# Antibody variants against a DUF5753 domain-containing protein

The antibody Fv covered a surface of its target, a DUF5753 domain-containing protein, that ran from the N-terminal loop across several strands to a neighbouring helix. The loop offered a tryptophan, the strands mixed threonines with hydrophobic side chains, and the helix was polar and charged.

Target sequence: MNTWATWTTQGVLAGHGGVRTVEVGVITGDLTLHTMWIDGEARLTVQYSGALDWFTVEGSPVPAADEATAREVHQRMVEAVKTGGGATAPAQG

Starting design: VH: QITLKESGPTLVKPTQTLTLTCTFSGFSLDDPLYQVSWIRQPPGKALEWLASINYASLELNNPSLKSRLTVTKDTSKNQVVLTMTNMDPVDTATYYCARAGYLAKDTNALDVWGQGTLVTVSS VL: DIQMTQSPSSLSTSVGDRVTITCRASQGISKMLAWYQQKPGKAPKLLIYAASNLQSGVASRFSGSGSGTDFTFTISSLQPEDVATYFCQQTYSHLYTFGQGTKLEIK

Structure prediction before any mutation:
Amino acid sequence: MNTWATWTTQGVLAGHGGVRTVEVGVITGDLTLHTMWIDGEARLTVQYSGALDWFTVEGSPVPAADEATAREVHQRMVEAVKTGGGATAPAQG
Amino acid sequence: QITLKESGPTLVKPTQTLTLTCTFSGFSLDDPLYQVSWIRQPPGKALEWLASINYASLELNNPSLKSRLTVTKDTSKNQVVLTMTNMDPVDTATYYCARAGYLAKDTNALDVWGQGTLVTVSS
Amino acid sequence: DIQMTQSPSSLSTSVGDRVTITCRASQGISKMLAWYQQKPGKAPKLLIYAASNLQSGVASRFSGSGSGTDFTFTISSLQPEDVATYFCQQTYSHLYTFGQGTKLEIK
Repeated sequence: MNTWATWTTQGVLAGHGGVRTVEVGVITGDLTLHTMWIDGEARLTVQYSGALDWFTVEGSPVPAADEATAREVHQRMVEAVKTGGGATAPAQG
Repeated sequence: QITLKESGPTLVKPTQTLTLTCTFSGFSLDDPLYQVSWIRQPPGKALEWLASINYASLELNNPSLKSRLTVTKDTSKNQVVLTMTNMDPVDTATYYCARAGYLAKDTNALDVWGQGTLVTVSS
Repeated sequence: DIQMTQSPSSLSTSVGDRVTITCRASQGISKMLAWYQQKPGKAPKLLIYAASNLQSGVASRFSGSGSGTDFTFTISSLQPEDVATYFCQQTYSHLYTFGQGTKLEIK
């Protein structure tokens, strides 16, 4: 049995310069962030809110030894996207 | 509108395996936003979380039930299936499925519940 | 395991009264706490998430507060339709746990 947890934050208005993704480059606007913690890492993805496609945040996955660390990574990613400037996955907290 | 409904047997004998199906509509479990959980409640007692399954078909089970639980999904049918082995009279409870994931500040809260199904375990 | 302890386990009060139910977590859970209402014979209904956020469609007489280990659920003015059992749930850890419930009756 693999231990995992997820967090999703909808309605994040990206700051000027947006967030960098692996698949499509920088995206901005009204974004939804998703983090899955599994296998000692936080895997961060992002979509335009309400869309079907999810993109990998540059710098994902982030090492996270426990659930609490991954939750902090998720919250820091939310704040980084709000700041913008081509945000990427934050270092573990 | 979002709905979930539990179906399966209402009476099982001790030692038998219980199989319950949660059929849902109004959201897709292929969406990383959502997960489906199984919760039970013995008559007059507290709610107990049993298991969850997410978009990647990863299950998470309550460790106190010691591998008696299996959860699978069939996204094409909008169904999640709970299997619980070696049923005992103490497992008599109402079984619920519920959705998590929609809420902006806490995606793990269970925002929509099925009506529940009472499963009685007796000879 | 994060244990959730609810107080009181039962409560009988009058229409119009202010009702307060508390929930204590065995370790800090930030604001990751939900409150559910379960009317007799019905499924639980989410009232409050993230300690203080009112779910859409829920009456404004319901509120929640707290952070860390101590959380409070309040009904500002009890109505007859509020007869139910109320549960807290921690949503902080992946091994989700519920409080034992508070049965609310009108005397």

All structures and outcomes here came from a structural model and remain plausible predictions, untested by experiment. H: and L: mark the antibody's heavy and light chains, unprefixed residues belong to the target, and numbering is sequential along each chain. Each candidate was built on and compared with the template, the best design so far, and its replacements were dropped unless it became the new template.

## 1. H:Leu58 and H:Thr107

Replacing H:leucine 58 with valine and H:threonine 107 with arginine was predicted to impair binding. In CDR-H2, H:Leu58 had lain against Trp4, Met36 and Ile38, with a backbone hydrogen bond to Trp4, while H:Thr107 in CDR-H3 had touched Thr8. The candidate could not be placed reliably on the target. Valine may have been too short or arginine too bulky, but their effects could not be separated.

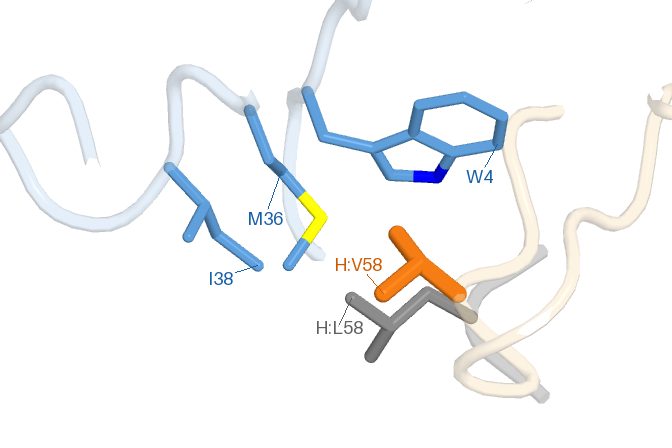
H:leucine 58 to valine, overlaid on the template's pose, with the old side chain gray, the new one orange and target residues Trp4, Met36 and Ile38 blue. These views use one predicted model apiece and draw its polar contacts as dashes; a bond that most other predictions lack is treated as absent in the text.

## 2. H:Thr107

Changing H:threonine 107 to glutamine was expected to hurt binding. The threonine had rested against Thr8 on a target strand, and no dependable complex emerged with glutamine. A compact side chain may suit this spot better than a long, flexible one.

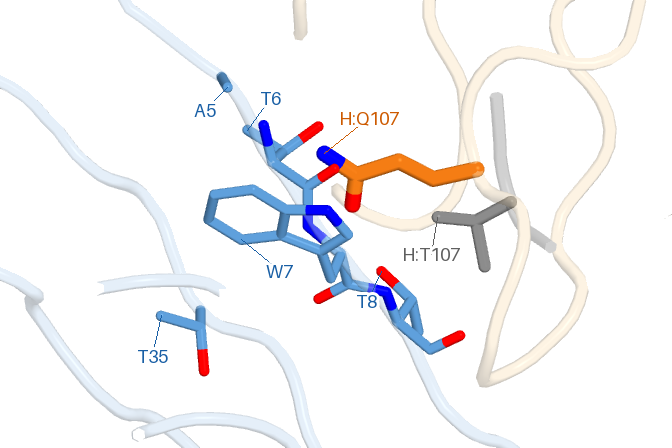
H:threonine 107 to glutamine, overlaid on the template's pose beside Thr6, Trp7 and Thr8.

## 3. H:Asn54

The replacement of H:asparagine 54 with phenylalanine was predicted to impair binding. This CDR-H2 asparagine had sat against Trp4, and the candidate's position on the target was uncertain. Aromatic rings often pair well with tryptophan, but they need room, which may have been lacking here.

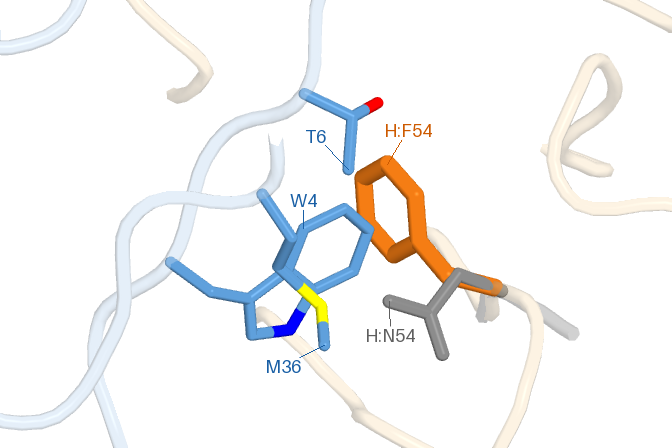
H:asparagine 54 to phenylalanine, overlaid on the template's pose near Trp4, Thr6 and Met36.

## 4. L:His94

Turning L:histidine 94 to lysine was expected to hurt. From CDR-L3, the histidine had touched Thr3 and Glu67, hydrogen-bonding to the glutamate through both backbone and side chain. Lysine gave no trustworthy arrangement, suggesting that a positive charge near Glu67 could not substitute for the ring's shape and bonding geometry.

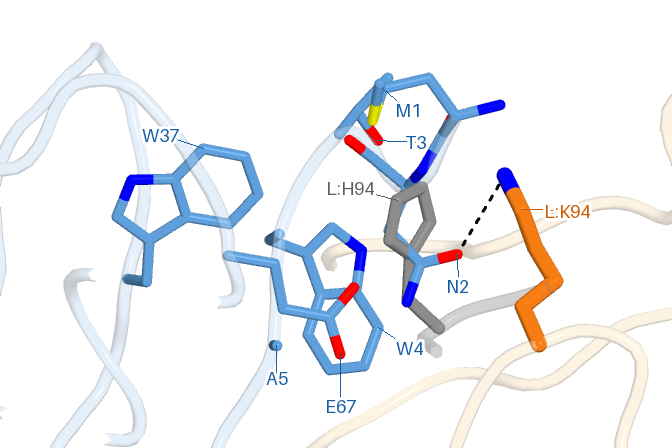
L:histidine 94 to lysine, shown with Thr3, Trp4, Ala5 and Glu67.

## 5. H:Leu33 and H:Leu58

Together, H:leucine 33 to methionine and H:leucine 58 to methionine were predicted to improve binding, and this candidate became the template. In CDR-H1, H:Met33 kept the leucine's contact with Gln10 but lost that with Thr8. H:Met58 retained the packing against Trp4, Met36 and Ile38, along with the backbone bond to Trp4. Flexible, unbranched methionine may have fitted that hydrophobic patch more comfortably, but the contacts did not explain the gain, and neither replacement was tested alone.

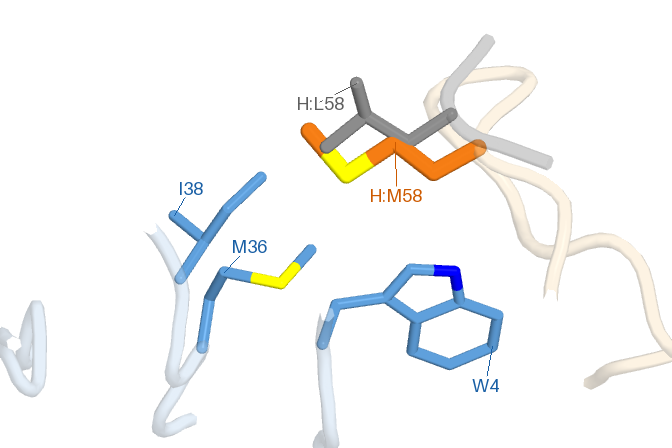
H:leucine 58 to methionine, shown with Trp4, Met36 and Ile38.

## 6. L:His94

Changing L:histidine 94 to serine was predicted to impair binding. In the new template, the histidine lay against Trp4, Ala5 and Glu67 and hydrogen-bonded to Glu67 and the Thr6 backbone. Serine preserved the bonds to Glu67 but gave up the packing and the link to Thr6. Bonding to the glutamate was apparently only part of the histidine's job.

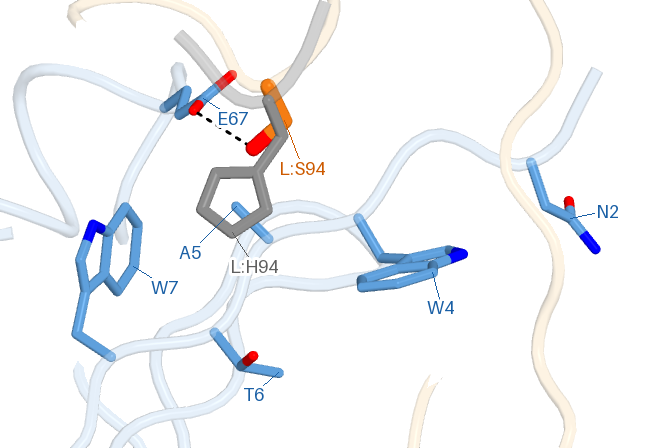
L:histidine 94 to serine, shown with Trp4, Ala5, Thr6 and Glu67.

## 7. H:Leu60

The change of H:leucine 60 to tryptophan was expected to hurt binding severely. This CDR-H2 leucine had been among the side chains surrounding Trp4, and the candidate had no convincing placement. The much larger ring may have crowded the target's N-terminal loop.

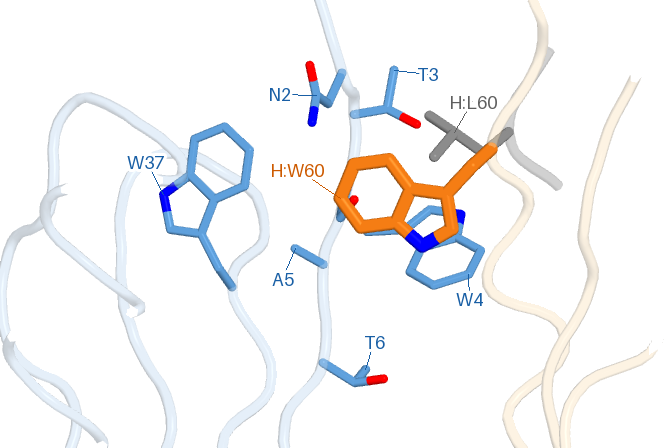
H:leucine 60 to tryptophan, overlaid on the template's pose near Asn2, Thr3 and Trp4.

## 8. H:Gln35

Switching H:glutamine 35 to lysine was predicted to impair binding greatly. The CDR-H1 glutamine had touched Trp4 and hydrogen-bonded to Thr6, whereas the lysine candidate yielded no reliable complex. Burying a charge is costly without an opposite charge nearby, and neither of those target residues could supply one.

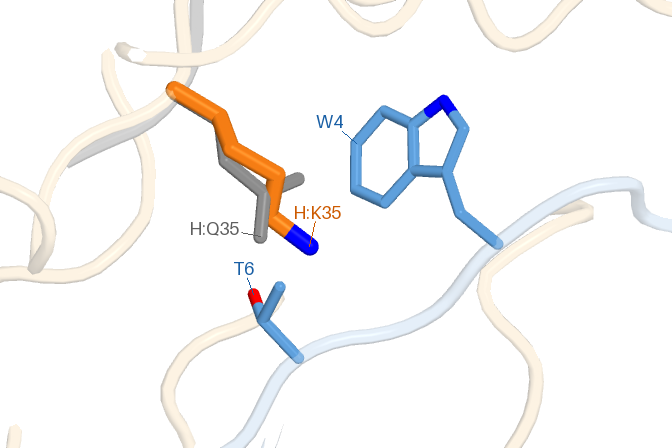
H:glutamine 35 to lysine, overlaid on the template's pose beside Trp4 and Thr6.

## 9. H:Asp106

Changing H:aspartate 106 to asparagine was expected to hurt a great deal. This CDR-H3 aspartate had made no consistent contact with the target, yet its neutral counterpart left the docking uncertain. The contacts offered no explanation. Perhaps the carboxylate helped hold the antibody's own loop in shape.

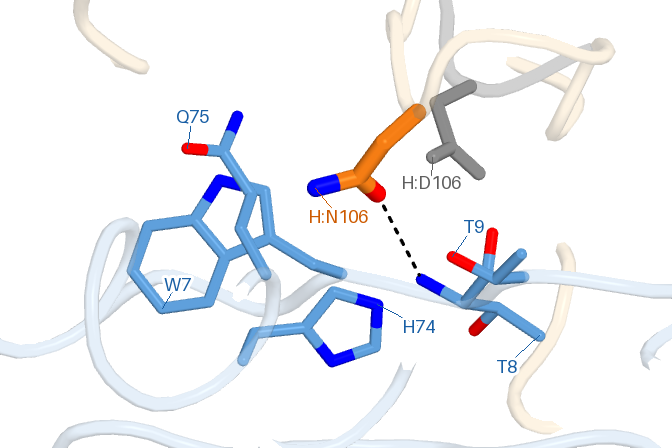
H:aspartate 106 to asparagine, shown with Thr8, Thr9, His74 and Gln75.

## 10. H:Tyr55 and L:Ser93

Combining H:tyrosine 55 to valine with L:serine 93 to arginine was predicted to impair binding sharply. H:Tyr55 in CDR-H2 had lain against His34 and Met36 and hydrogen-bonded to His34, while L:Ser93 in CDR-L3 had only grazed Glu67 and Arg71. No clear binding arrangement remained. Losing the ring could have been responsible, as could placing a positive charge near Arg71.

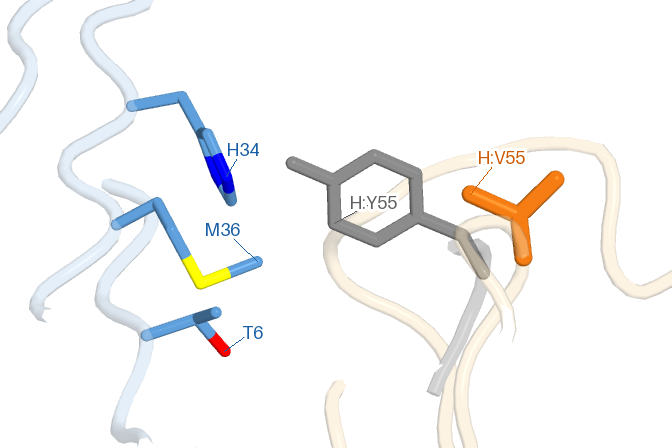
H:tyrosine 55 to valine, overlaid on the template's pose near Thr6, His34 and Met36.

## 11. H:Leu60

Taking H:leucine 60 to threonine was expected to hurt badly. Leucine had pressed against Trp4, and with the smaller, more polar threonine the antibody could not be positioned with confidence. Alongside candidate 7, this suggested a need for a medium-sized hydrophobic side chain.

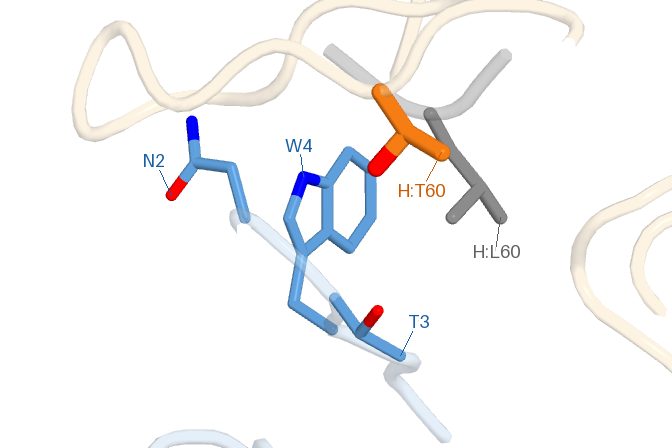
H:leucine 60 to threonine, shown with Asn2, Thr3 and Trp4.

## 12. H:Met33 and L:Tyr92

The pairing of H:methionine 33 to histidine and L:tyrosine 92 to arginine was predicted to impair binding greatly. H:His33 met Thr8 and Trp54 in place of Gln10. In CDR-L3, L:Tyr92 had packed against Arg71 and bonded to it through backbone and side chain, whereas L:Arg92 merely brushed Glu67 and Ala68. The bond from H:Gln35 to Thr6 also disappeared. Repulsion between the arginines was a plausible cause, though the histidine may have contributed.

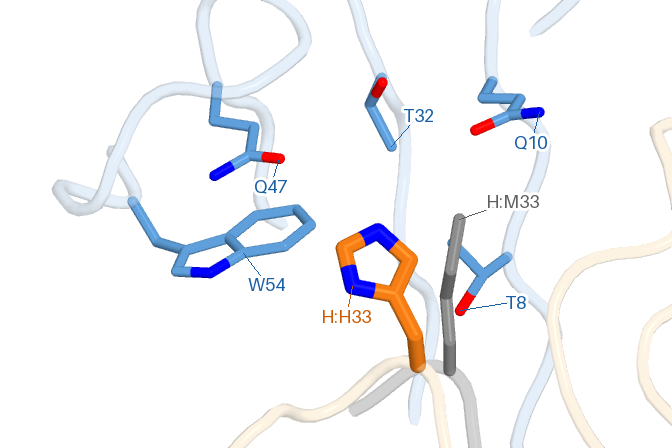
H:methionine 33 to histidine, shown with Thr8, Gln10 and Trp54.

## 13. H:Gln35

Changing H:glutamine 35 to isoleucine was expected to help binding, and the replacement joined the template. Isoleucine kept the contact with Trp4 but gave up the hydrogen bond to Thr6, while H:Leu60 gained a contact with Thr3. A buried hydrogen bond may only repay the cost of stripping water from its partners, so a nonpolar surface beside the tryptophan was perhaps worth more.

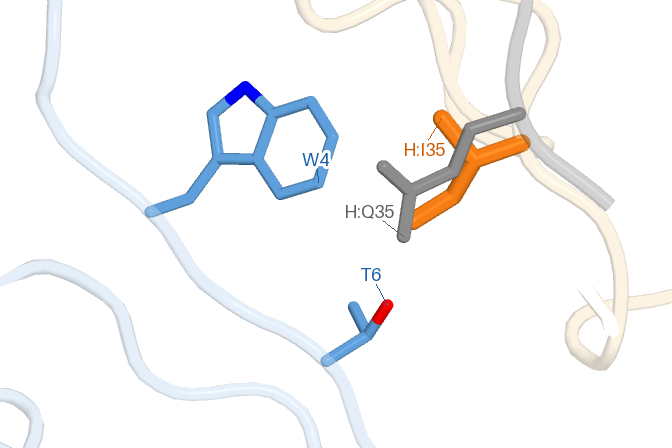
H:glutamine 35 to isoleucine, shown with Trp4 and Thr6.

## 14. H:Asn54

Switching H:asparagine 54 to leucine was predicted to impair binding severely. Asparagine had contacted Trp4, and leucine left no credible complex. Because leucine is only modestly larger, this result and candidate 3 suggested that the position needed polarity as well as compactness, although no hydrogen bond to the target accounted for that.

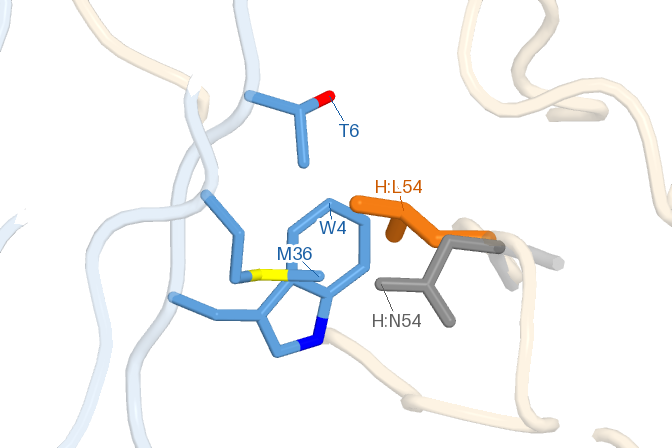
H:asparagine 54 to leucine, overlaid on the template's pose near Trp4, Thr6 and Met36.

## 15. H:Ile35 and H:Asp106

Made together, H:isoleucine 35 to glutamine and H:aspartate 106 to serine were expected to hurt greatly. H:Ile35 had touched Trp4, H:Asp106 still lacked a steady target partner, and the candidate's placement was unresolved. Glutamine undid the previous gain but had allowed a defined complex before. Suspicion therefore also fell on losing the aspartate, in line with candidate 9.

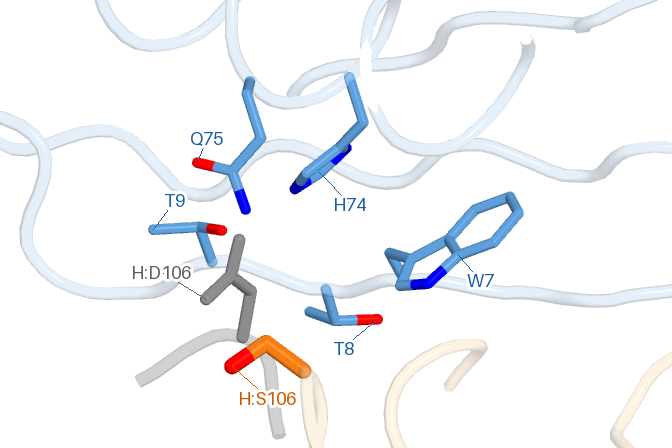
H:aspartate 106 to serine, overlaid on the template's pose near Thr8, Thr9, His74 and Gln75.

## 16. L:Met32

The change of L:methionine 32 to tyrosine was predicted to improve binding and was carried into the template. This CDR-L1 position stayed against Arg71, and tyrosine added a hydrogen bond to Gln75. Elsewhere, H:Asn108 gained a bond to the Thr6 backbone, while L:Tyr92 lost its packing against Arg71. Tyrosine probably suited the helix by offering a flat face to the arginine and a hydroxyl to the glutamine one turn along.

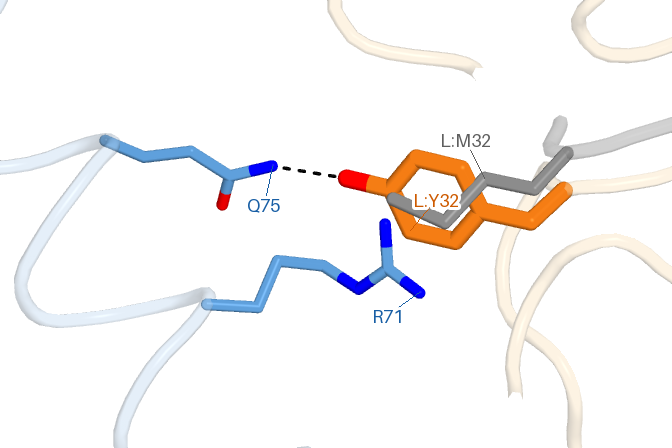
L:methionine 32 to tyrosine, shown with Arg71 and Gln75.

## 17. H:Met33 and H:Ile35

Changing H:methionine 33 to asparagine and H:isoleucine 35 to glutamine was expected to hurt binding severely. H:Met33 by now rested on Thr8 and H:Ile35 on Trp4, and both new residues kept those partners. The differences lay farther away: L:His94 lost Trp4, Ala5 and its bond to the Thr6 backbone, touching Thr3 instead, while H:Asp106 gained a bond to Gln75. The more polar pair may have shifted how the antibody sat, though neither could be blamed alone.

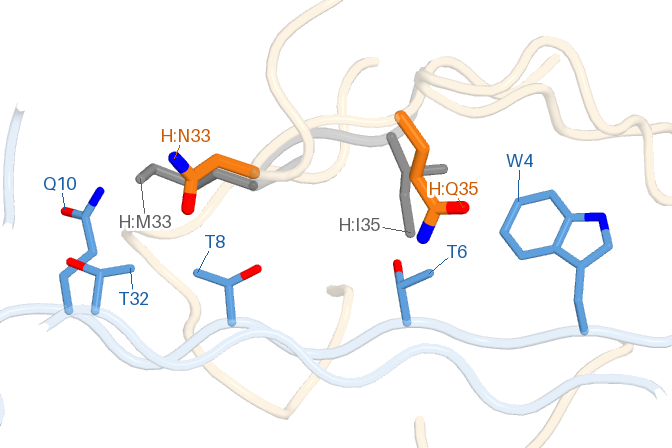
H:methionine 33 to asparagine and H:isoleucine 35 to glutamine, shown with Trp4, Thr6, Thr8 and Gln10.

## The resulting design and the target's preferences

Candidate 16 was the best overall and was predicted to bind far better than the starting design. It carried H:Met33, H:Ile35, H:Met58 and L:Tyr32, and its interface was modelled with confidence.

Final design: VH: QITLKESGPTLVKPTQTLTLTCTFSGFSLDDPMYIVSWIRQPPGKALEWLASINYASMELNNPSLKSRLTVTKDTSKNQVVLTMTNMDPVDTATYYCARAGYLAKDTNALDVWGQGTLVTVSS VL: DIQMTQSPSSLSTSVGDRVTITCRASQGISKYLAWYQQKPGKAPKLLIYAASNLQSGVASRFSGSGSGTDFTFTISSLQPEDVATYFCQQTYSHLYTFGQGTKLEIK

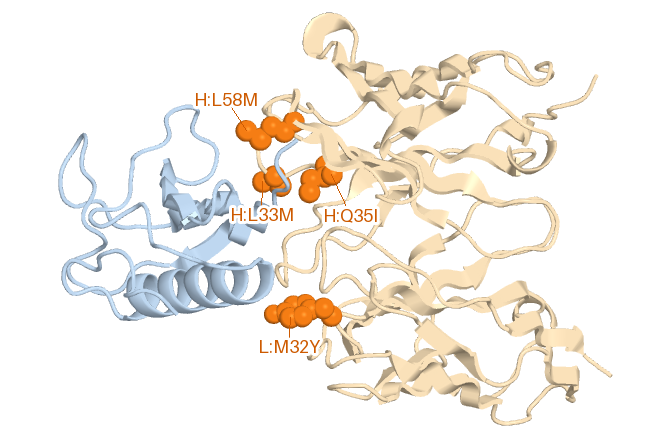
The whole final complex, with the target pale blue, the antibody pale orange and side chains that differ from the start as orange spheres.

Around Trp4, the predictions favored closely fitting nonpolar side chains: H:Ile35, H:Leu60 and H:Met58, which also reached Met36 and Ile38. The advantage of H:Met58 was seen only together with H:Met33. H:Asn54, although it touched the same tryptophan, was best left small and polar.

Along the strands, they favored compact H:Thr107 and acidic H:Asp106, which hydrogen-bonded to Thr9 in the final model. The ring of H:Tyr55 against His34 and Met36 also seemed worth keeping, though it was replaced only as part of a pair. At the helix, they preferred rings that could both pack and hydrogen-bond, with L:Tyr32 meeting Arg71 and Gln75, and L:His94 bridging Glu67 and the target's N-terminal segment.

The predictions argued against lysine in place of H:Ile35 or L:His94, much larger or more polar substitutes for H:Leu60, hydrophobic substitutes for H:Asn54, longer side chains at H:Thr107 and neutralizing H:Asp106. Less directly, they also discouraged introducing arginine near the target's Arg71.